# Substitutions in a minibinder designed against FabZ

The starting design is a 63-residue minibinder modelled against 3-hydroxyacyl-[acyl-carrier-protein] dehydratase FabZ from Planctomycetota. Its first helix lays aromatic side chains across the target, a short strand pairs with a target strand, and a second helix reaches a target loop. All structures and binding outcomes here come from computation rather than experiment.

Target sequence: MRWFWIDRFTEFVSGSHATAVKGVSLAEDHLHDHFLGYPIMPNSLCCEGMAQAGGLLISEHYGFGELVVLAKLSKAKFTGRVRPGETLTYKVTADWIRNDSAQVSGVATVGDRPHGEVQILFARMGEEMAQQMGARLFRPTDLRHWLNLVGVFEVGVKQDGTRLKREDYPLDEVAVT

Starting design: GDESYLELLFKFWSEFFYELFYEAFKRRRENGDDDDDQEVEINEKTERIFEKYFKKFIEELKQ

Backbone model:
């Protein structure tokens, strides 16, 4: 699982916002990549964690029929350090959602201590565009394992408070063409 | 080859973010300073780095 940079959601509100957490452990390889004795959580991986949380928020809005891709990083600002034994909290908010794109703001904290702010533009990569590029298609069933690991359906709700139901999404079958 | 769409997408994001943050990350590790604030400058270099890894991602999806 080398590319999962969030551990789980603690809040997920469709079309609106989500909160995810990432525990930082001394055993993590990426903390030791560049020098001995100074293990810190890289800001790039915090940014990626917020991109993963925001991407899932926006992809759910579009029904998990496609996975949105990062189209632009508009802001990335970080203060201080995050060390082993601390837990990052990522709050991601959909600033706006359009038919083909969305903007997400992310805020990273450790407890009450601010750590980072990002702003990310996501775009839909639809089936027609992937075929025009000669690229293989995204398959919604590829999300099933990730969504189970990070708990989207354990905590996810619509804005009216009703729960998100896994069976309402195309996560169990490959699209037939 | 055998990598899923999701693995390739995350590889793209990781490589993009890693290169974008590289100088700040390196300085922060060398300095060890608690006042180590960082704002990533979003400019033409950012767009070049993005396009480099996006093209790589698309090429890997063709396989």
């Amino acid at each position: 699982m080398r590319w999962f940079w969030i551990d789980r959601f603690t809040e997920f509100v469709s079309g609106s916002h989500a909160t995810a957490v990432k525990g930082v452990s001394l055993a993590e390889d990426h903390l030791h990549d560049h020098f001995l004795g100074y293990p810190i959580m890289p800001n790039s991986l915090c940014c990626e964690g917020m991109a993963q949380a925001g991407g899932l928020l926006i992809s759910e809005h579009y029904g998990f029929g496609e996975l949105v891709v990062l189209a632009k990083l508009s802001k990335a600002k970080f203060t201080g350090r995050v060390r082993p034994g601390e837990t990052l909290t990522y709050k991601v908010t959909a600033d706006w959602i359009r038919n083909d794109s969305a903007q997400v703001s992310g805020v990273a904290t450790v407890g009450d201590r601010p750590h980072g702010e990002v702003q990310i533009l996501f775009a839909r990569m639809g089936e027609e565009m992937a075929q025009q590029m000669g690229a293989r298609l995204f398959r919604p069933t590829d999300l099933r394992h990730w969504l189970n690991l990070v708990g989207v359906f354990e905590v996810g709700v619509k804005q009216d408070g009703t729960r998100l139901k896994r069976e309402d999404y195309p996560l169990d079958e490959v699209a037939v063409t | 080859g055998d990598e899923s769409y999701l693995e390739l997408l995350f590889k793209f994001w990781s490589e993009f973010f890693y290169e974008l943050f590289y100088e700040a990350f390196k300085r922060r590790r060398e300095n060890g300073d608690d006042d180590d604030d960082q704002e990533v400058e979003i400019n033409e270099k950012t767009e070049r780095i993005f396009e480099k890894y996006f093209k790589k991602f698309i090429e890997e999806l063709k396989q």

Target residues are prefixed with "FabZ" or "target"; all others belong to the binder.

## Trial 1

The substitutions are asparagine in place of Leu6 and Asp34, methionine in place of Phe12, and glutamate in place of Asp37. Leu6 rests against FabZ Trp146 and Asp37 against FabZ Thr79; the others make little contact.

Predicted affinity worsens sharply. Asn6 only grazes the target, and Ser14 loses its hydrogen bond to FabZ Glu48. A polar amide probably suits the tryptophan surface poorly, though the effects are not separated.

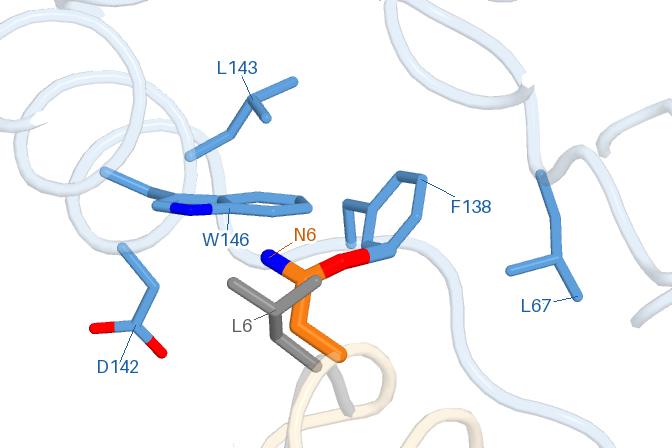
Asparagine (orange) in place of Leu6 (gray), with target residues in blue, including Leu143 and Trp146. Each close-up shows one of several predicted models, with close polar atoms joined by dashes; some don't hold up in repeat predictions, and the text doesn't count them.

## Trial 2

This trial puts lysine in place of Arg28, tyrosine in place of Asp34 and Glu39, and valine in place of Leu61. Arg28 and Asp34 lack steady contacts, Glu39 touches FabZ Lys77, and Leu61 lies against FabZ Ala135 and Arg136, sharing a backbone hydrogen bond with the latter.

Modelled binding drops. Tyr39 keeps its contact, but Val61 meets FabZ Met133 instead of its old partners, possibly loosening the second helix's hold.

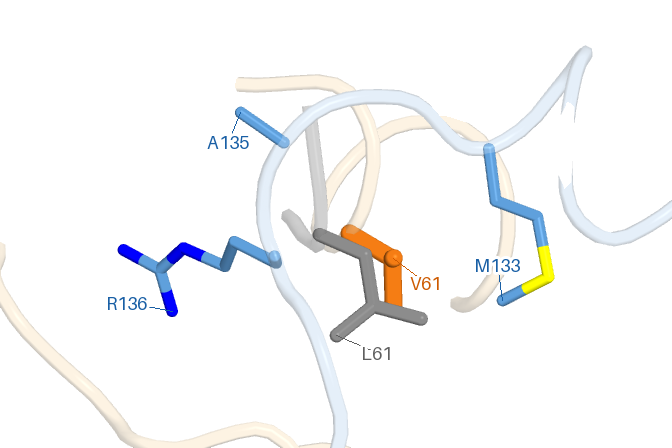
Valine in place of Leu61, with target Met133, Ala135 and Arg136.

## Trial 3

The variant has leucine in place of Arg29, tyrosine in place of Asp34, and isoleucine in place of Gln38. Arg29 touches FabZ Phe35, while Gln38 hydrogen-bonds to FabZ Asn43 and pairs with the FabZ Phe78 backbone.

The variant is predicted to lose affinity. Leu29 makes no steady contact, and Ile38 keeps only the backbone pairing. A new contact between Tyr34 and FabZ Tyr38 apparently fails to compensate.

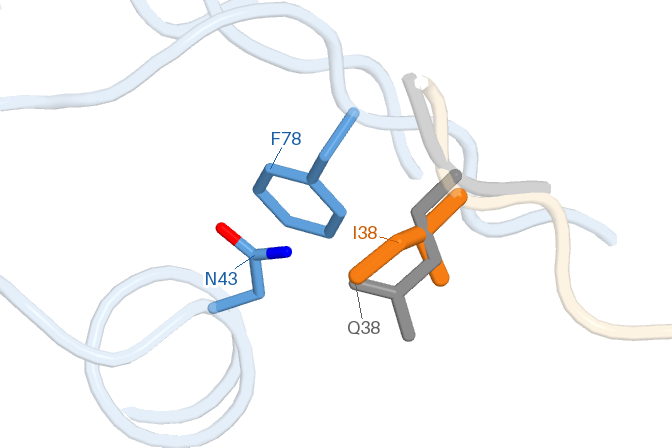
Isoleucine in place of Gln38, with target Asn43 and Phe78.

## Trial 4

The substitutions are glutamine in place of Glu7, isoleucine in place of Ser14, asparagine in place of Ile42, and valine in place of Leu61. Glu7 touches FabZ Trp3, Ser14 bonds to FabZ Glu48, Ile42 meets FabZ Leu73 and Ser74, and Leu61 holds FabZ Arg136.

The computed strength of binding persists. Ile14 lies against FabZ Trp3 and Glu48, and Asn42 adds a backbone hydrogen bond with FabZ Ser74. These may offset the bond lost at Val61. The starting design remains the current lead.

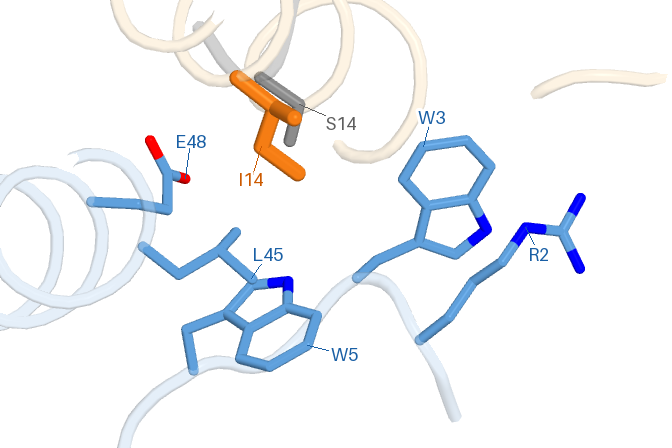
Isoleucine in place of Ser14, with target Trp3, Leu45 and Glu48.

## Trial 5

This trial puts glutamine in place of Phe10 and Tyr18, and tyrosine in place of Gly32. Only Phe10 is closely engaged, nestling among FabZ Trp3, Phe4, Gln52 and Trp146.

Predicted affinity worsens. Gln10 retains only FabZ Trp3, and the other positions stay peripheral. Removing a ring from this largely aromatic pocket is the likeliest cause.

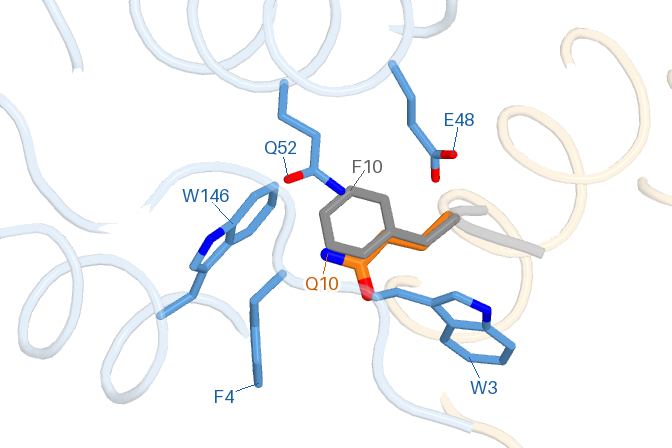
Glutamine in place of Phe10, with target Trp3, Phe4, Gln52 and Trp146.

## Trial 6

The variant has leucine in place of Tyr5, asparagine in place of Arg29, tyrosine in place of Leu61, and phenylalanine in place of Lys62. Tyr5 covers FabZ Leu137 and Phe138, Arg29 touches FabZ Phe35, and Lys62 skims the loop that Leu61 holds.

Modelled binding drops steeply. Leu5 keeps its partners, but Asn29 disengages. Both new rings reach FabZ Met133, yet the backbone bond to FabZ Arg136 disappears, suggesting that added bulk cannot replace the original fit.

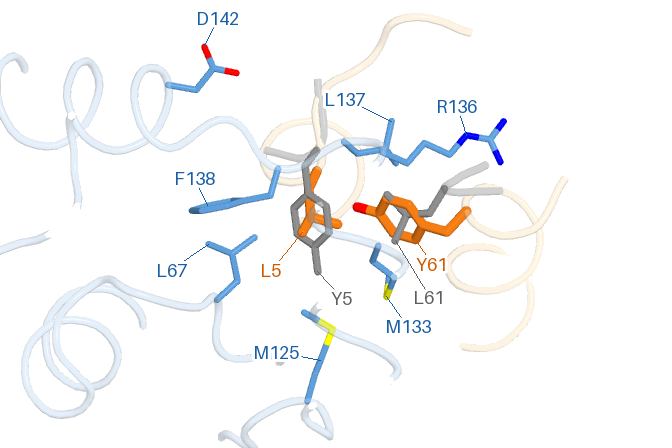
Tyrosine in place of Leu61 and leucine in place of Tyr5, with target Met133, Arg136, Leu137 and Phe138.

## Trial 7

The substitutions are glutamine in place of Glu7, tyrosine in place of Phe16 and Phe50, and isoleucine in place of Gln38. Glu7 touches FabZ Trp3, both phenylalanines lean on FabZ Leu70, and Gln38 bonds to FabZ Asn43 and Phe78.

The variant is predicted to gain affinity and becomes the current lead. Tyr50 preserves the ring's packing and adds a hydrogen bond to the FabZ Leu70 backbone, while Asp37 now bonds to FabZ Thr79. The added hydroxyl plausibly helps, although no substitution is isolated.

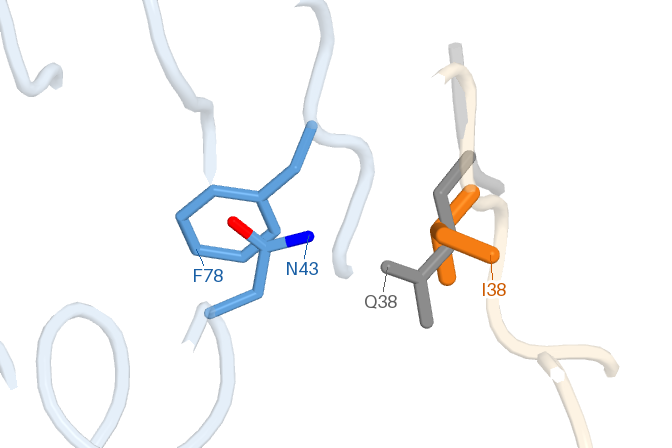
Isoleucine in place of Gln38, with target Asn43 and Phe78.

## Trial 8

This trial puts asparagine in place of Ile42, a loop residue resting against FabZ Ser74.

The computed strength of binding persists, and the current lead stays. Asn42 merely brushes FabZ Lys72 and Ser74, so the isoleucine's packing seems to contribute little.

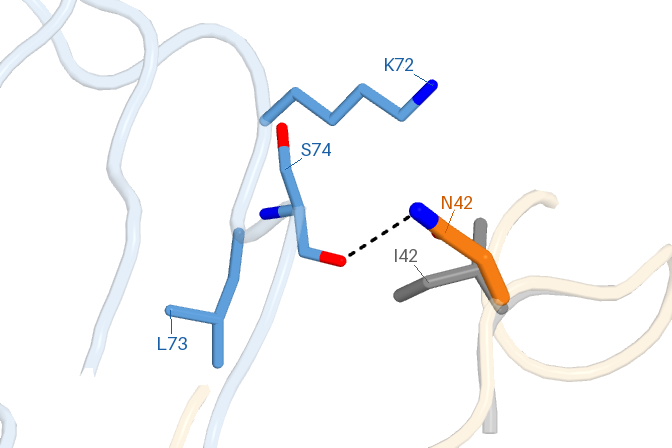
Asparagine in place of Ile42, with target Lys72, Leu73 and Ser74.

## Trial 9

The variant has isoleucine in place of Val40, which touches FabZ Ala76 and pairs with its backbone.

Predicted affinity is maintained, and the current lead stays. Ile40 keeps both interactions, as expected of another beta-branched residue suited to a strand.

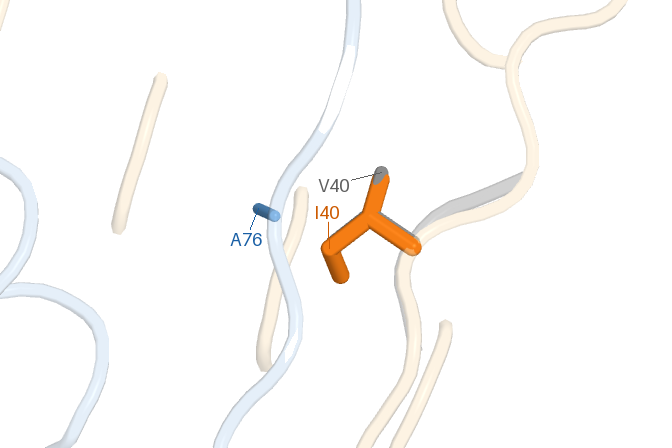
Isoleucine in place of Val40, with target Ala76.

## Trial 10

The substitutions are leucine in place of Tyr5, glutamate in place of Leu8, and threonine in place of Leu61. Tyr5 covers FabZ Leu137 and Phe138, while Leu8 grazes FabZ Arg136 and Leu61 bonds to it.

Modelled binding drops. Leu5 retains only FabZ Phe138, Glu8 forms no salt bridge, and Thr61 nearly lets go. Thinner coverage of this target loop is probably responsible.

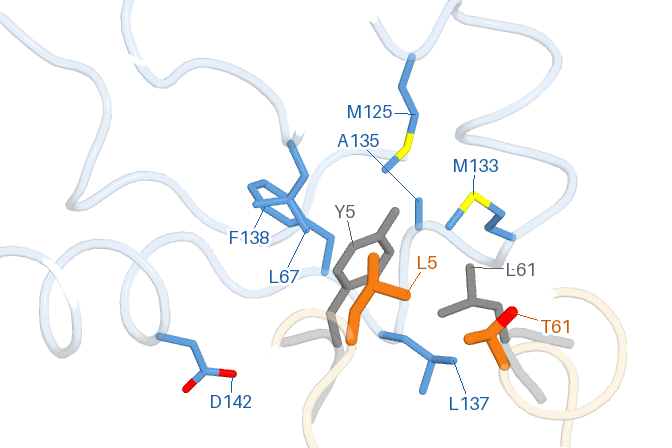
Leucine in place of Tyr5 and threonine in place of Leu61, with target Met133, Ala135, Leu137 and Phe138.

## Trial 11

This trial puts histidine in place of Tyr5, tyrosine in place of Phe10, and arginine in place of Lys11 and Phe17. Tyr5 covers FabZ Leu137 and Phe138, and Phe10 and Lys11 meet FabZ Trp3. Phe17 sits between the target helix bearing Cys47 and Ala51 and target Leu70 and Leu73.

The variant is predicted to lose much affinity. The binder shifts, and Tyr10 largely leaves its pocket. Arg17 forms a salt bridge with FabZ Glu48 but abandons both leucines, suggesting that charge pairing is a poor trade for nonpolar packing here.

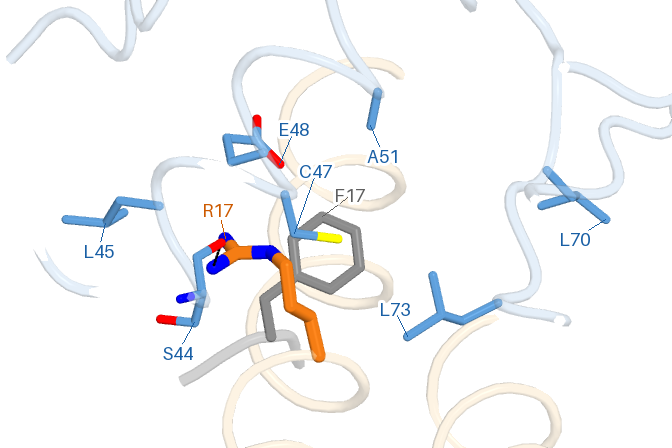
Arginine in place of Phe17, with target Cys47, Glu48, Ala51, Leu70 and Leu73.

## Trial 12

The variant has isoleucine in place of Ser14 and Val40, and asparagine in place of Ile42. These contact FabZ Glu48, Ala76 and Ser74, respectively.

The computed strength of binding grows, making this the current lead. Ile14 trades a hydrogen bond for packing against FabZ Leu45 and Glu48, and Ile40 reaches FabZ Leu73. Asn42 pairs with the FabZ Ser74 backbone, and Tyr16 bonds to that of FabZ Leu73. Ile40 and Asn42 are each neutral alone, so the gain may reflect Ile14 or the combination.

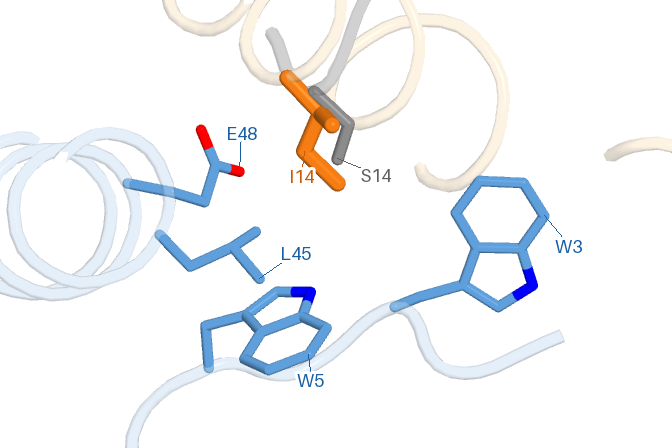
Isoleucine in place of Ser14, with target Trp3, Leu45 and Glu48.

## Trial 13

The substitution is aspartate in place of Glu60, which only brushes FabZ Arg136 from the second helix.

Predicted affinity is maintained, and the current lead stays. The shorter Asp60 has no steady contact, implying that the original one matters little.

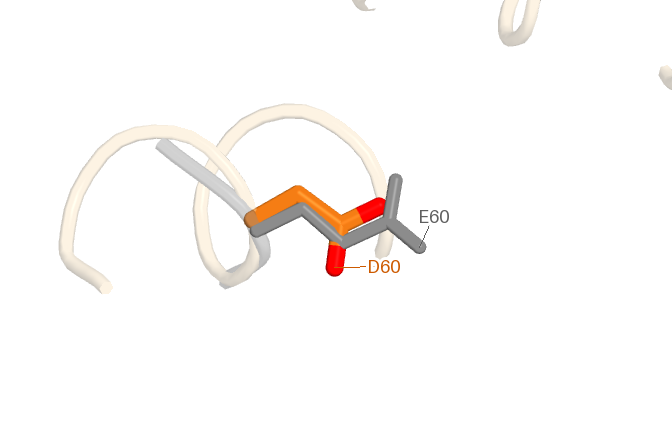
Aspartate in place of Glu60, with no target residue close enough to draw.

## Trial 14

This trial puts leucine in place of Tyr16, tyrosine in place of Phe17, and arginine in place of Glu41. Both rings engage FabZ Leu70 and Leu73, while Glu41 grazes FabZ Ser74 and Lys75.

Modelled binding drops steeply. No reliable placement emerges, so contacts cannot explain the result. Losing the Tyr16 hydrogen bond or burying a hydroxyl at position 17 might contribute.

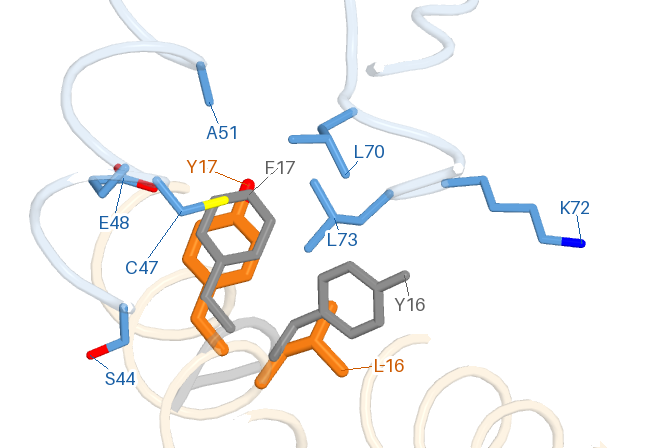
Tyrosine in place of Phe17 and leucine in place of Tyr16, with target Cys47, Ala51, Leu70 and Leu73.

## Trial 15

The variant has threonine in place of Trp13, whose ring spans FabZ Glu48, Ala51, Gln52, Val69, Leu70 and Phe122.

The variant is predicted to gain affinity and becomes the current lead. Thr13 still touches FabZ Leu70 and hydrogen-bonds to FabZ Glu48. This substitution stands alone, so the credit is its own. A small hydroxyl-bearing residue may satisfy the carboxylate while relieving crowding.

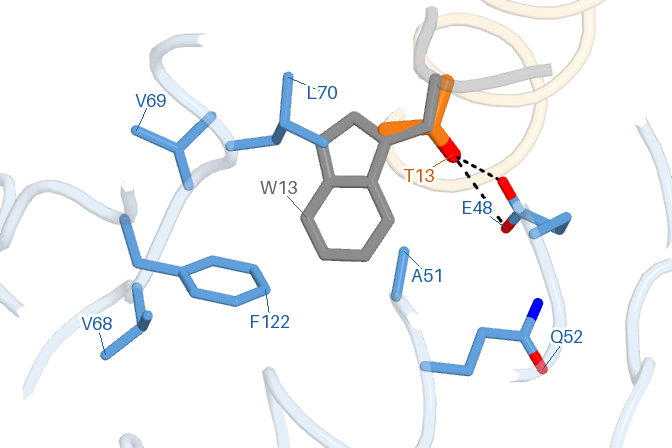
Threonine in place of Trp13, with target Glu48, Gln52, Leu70 and Phe122.

## Trial 16

The substitutions are tyrosine in place of Phe21 and Ile38, lysine in place of Glu39, and asparagine in place of Leu61. Phe21 sits among FabZ Asn43, Ser44, Cys47 and Phe78. Ile38 pairs with FabZ Phe78, Glu39 grazes FabZ Lys77, and Leu61 bonds to FabZ Arg136.

The computed strength of binding shrinks greatly. Tyr38 keeps its pairing, but Tyr21 loses FabZ Cys47 and Phe78, Asn61 loses the backbone bond, and Asp36 loses a salt bridge to FabZ Arg81. The cost is probably shared.

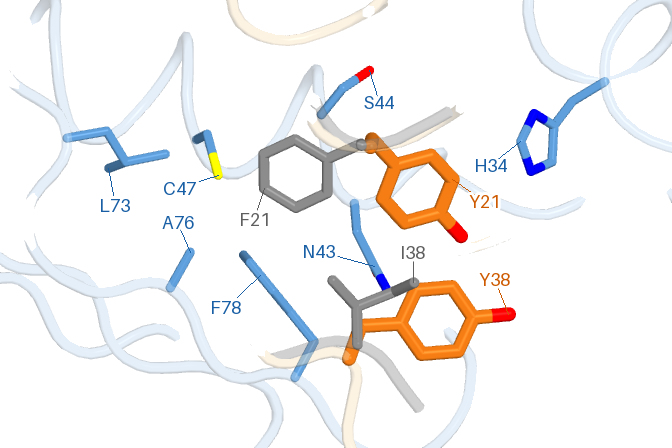
Tyrosine in place of Phe21 and Ile38, with target Asn43, Ser44, Cys47 and Phe78.

## The final design

The best design, from trial 15, carries Gln7, Thr13, Ile14, Tyr16, Ile38, Ile40, Asn42 and Tyr50. It is predicted to bind far better than the start, with a confidently modelled interface.

Final sequence: GDESYLQLLFKFTIEYFYELFYEAFKRRRENGDDDDDIEIENNEKTERIYEKYFKKFIEELKQ

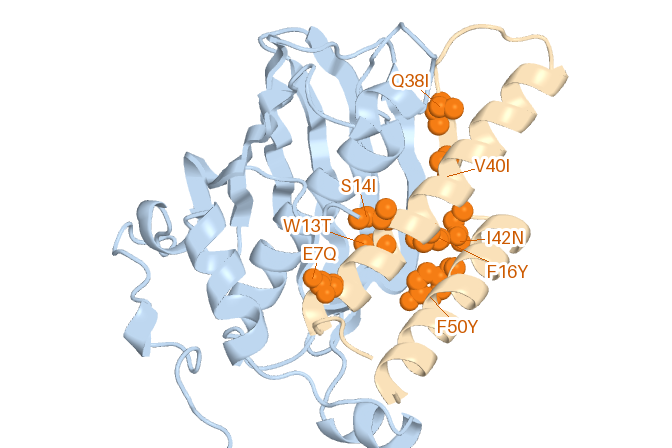
The final complex, with the target pale blue, the binder pale orange, and side chains that differ from the start as orange spheres.

## What FabZ wants from a binder

The predictions favor a first helix with Phe10, Phe17 and Phe21 in largely nonpolar pockets, supported by Tyr5 and Leu6. Position 13 does better with threonine than tryptophan beside FabZ Glu48, and position 14 accepts isoleucine. Tyrosines at 16 and 50 offer both packing and hydrogen bonds to the target backbone. Positions 38, 40 and 42 pair through their backbones and tolerate some side-chain variation, while only leucine, among the residues tried at 61, keeps the backbone bond to FabZ Arg136.

The predictions disfavor polar or charged replacements for the pocket phenylalanines, even tyrosine, and replacements for Tyr5, Leu6 or Leu61. These cautions are inferences from trials with combined substitutions.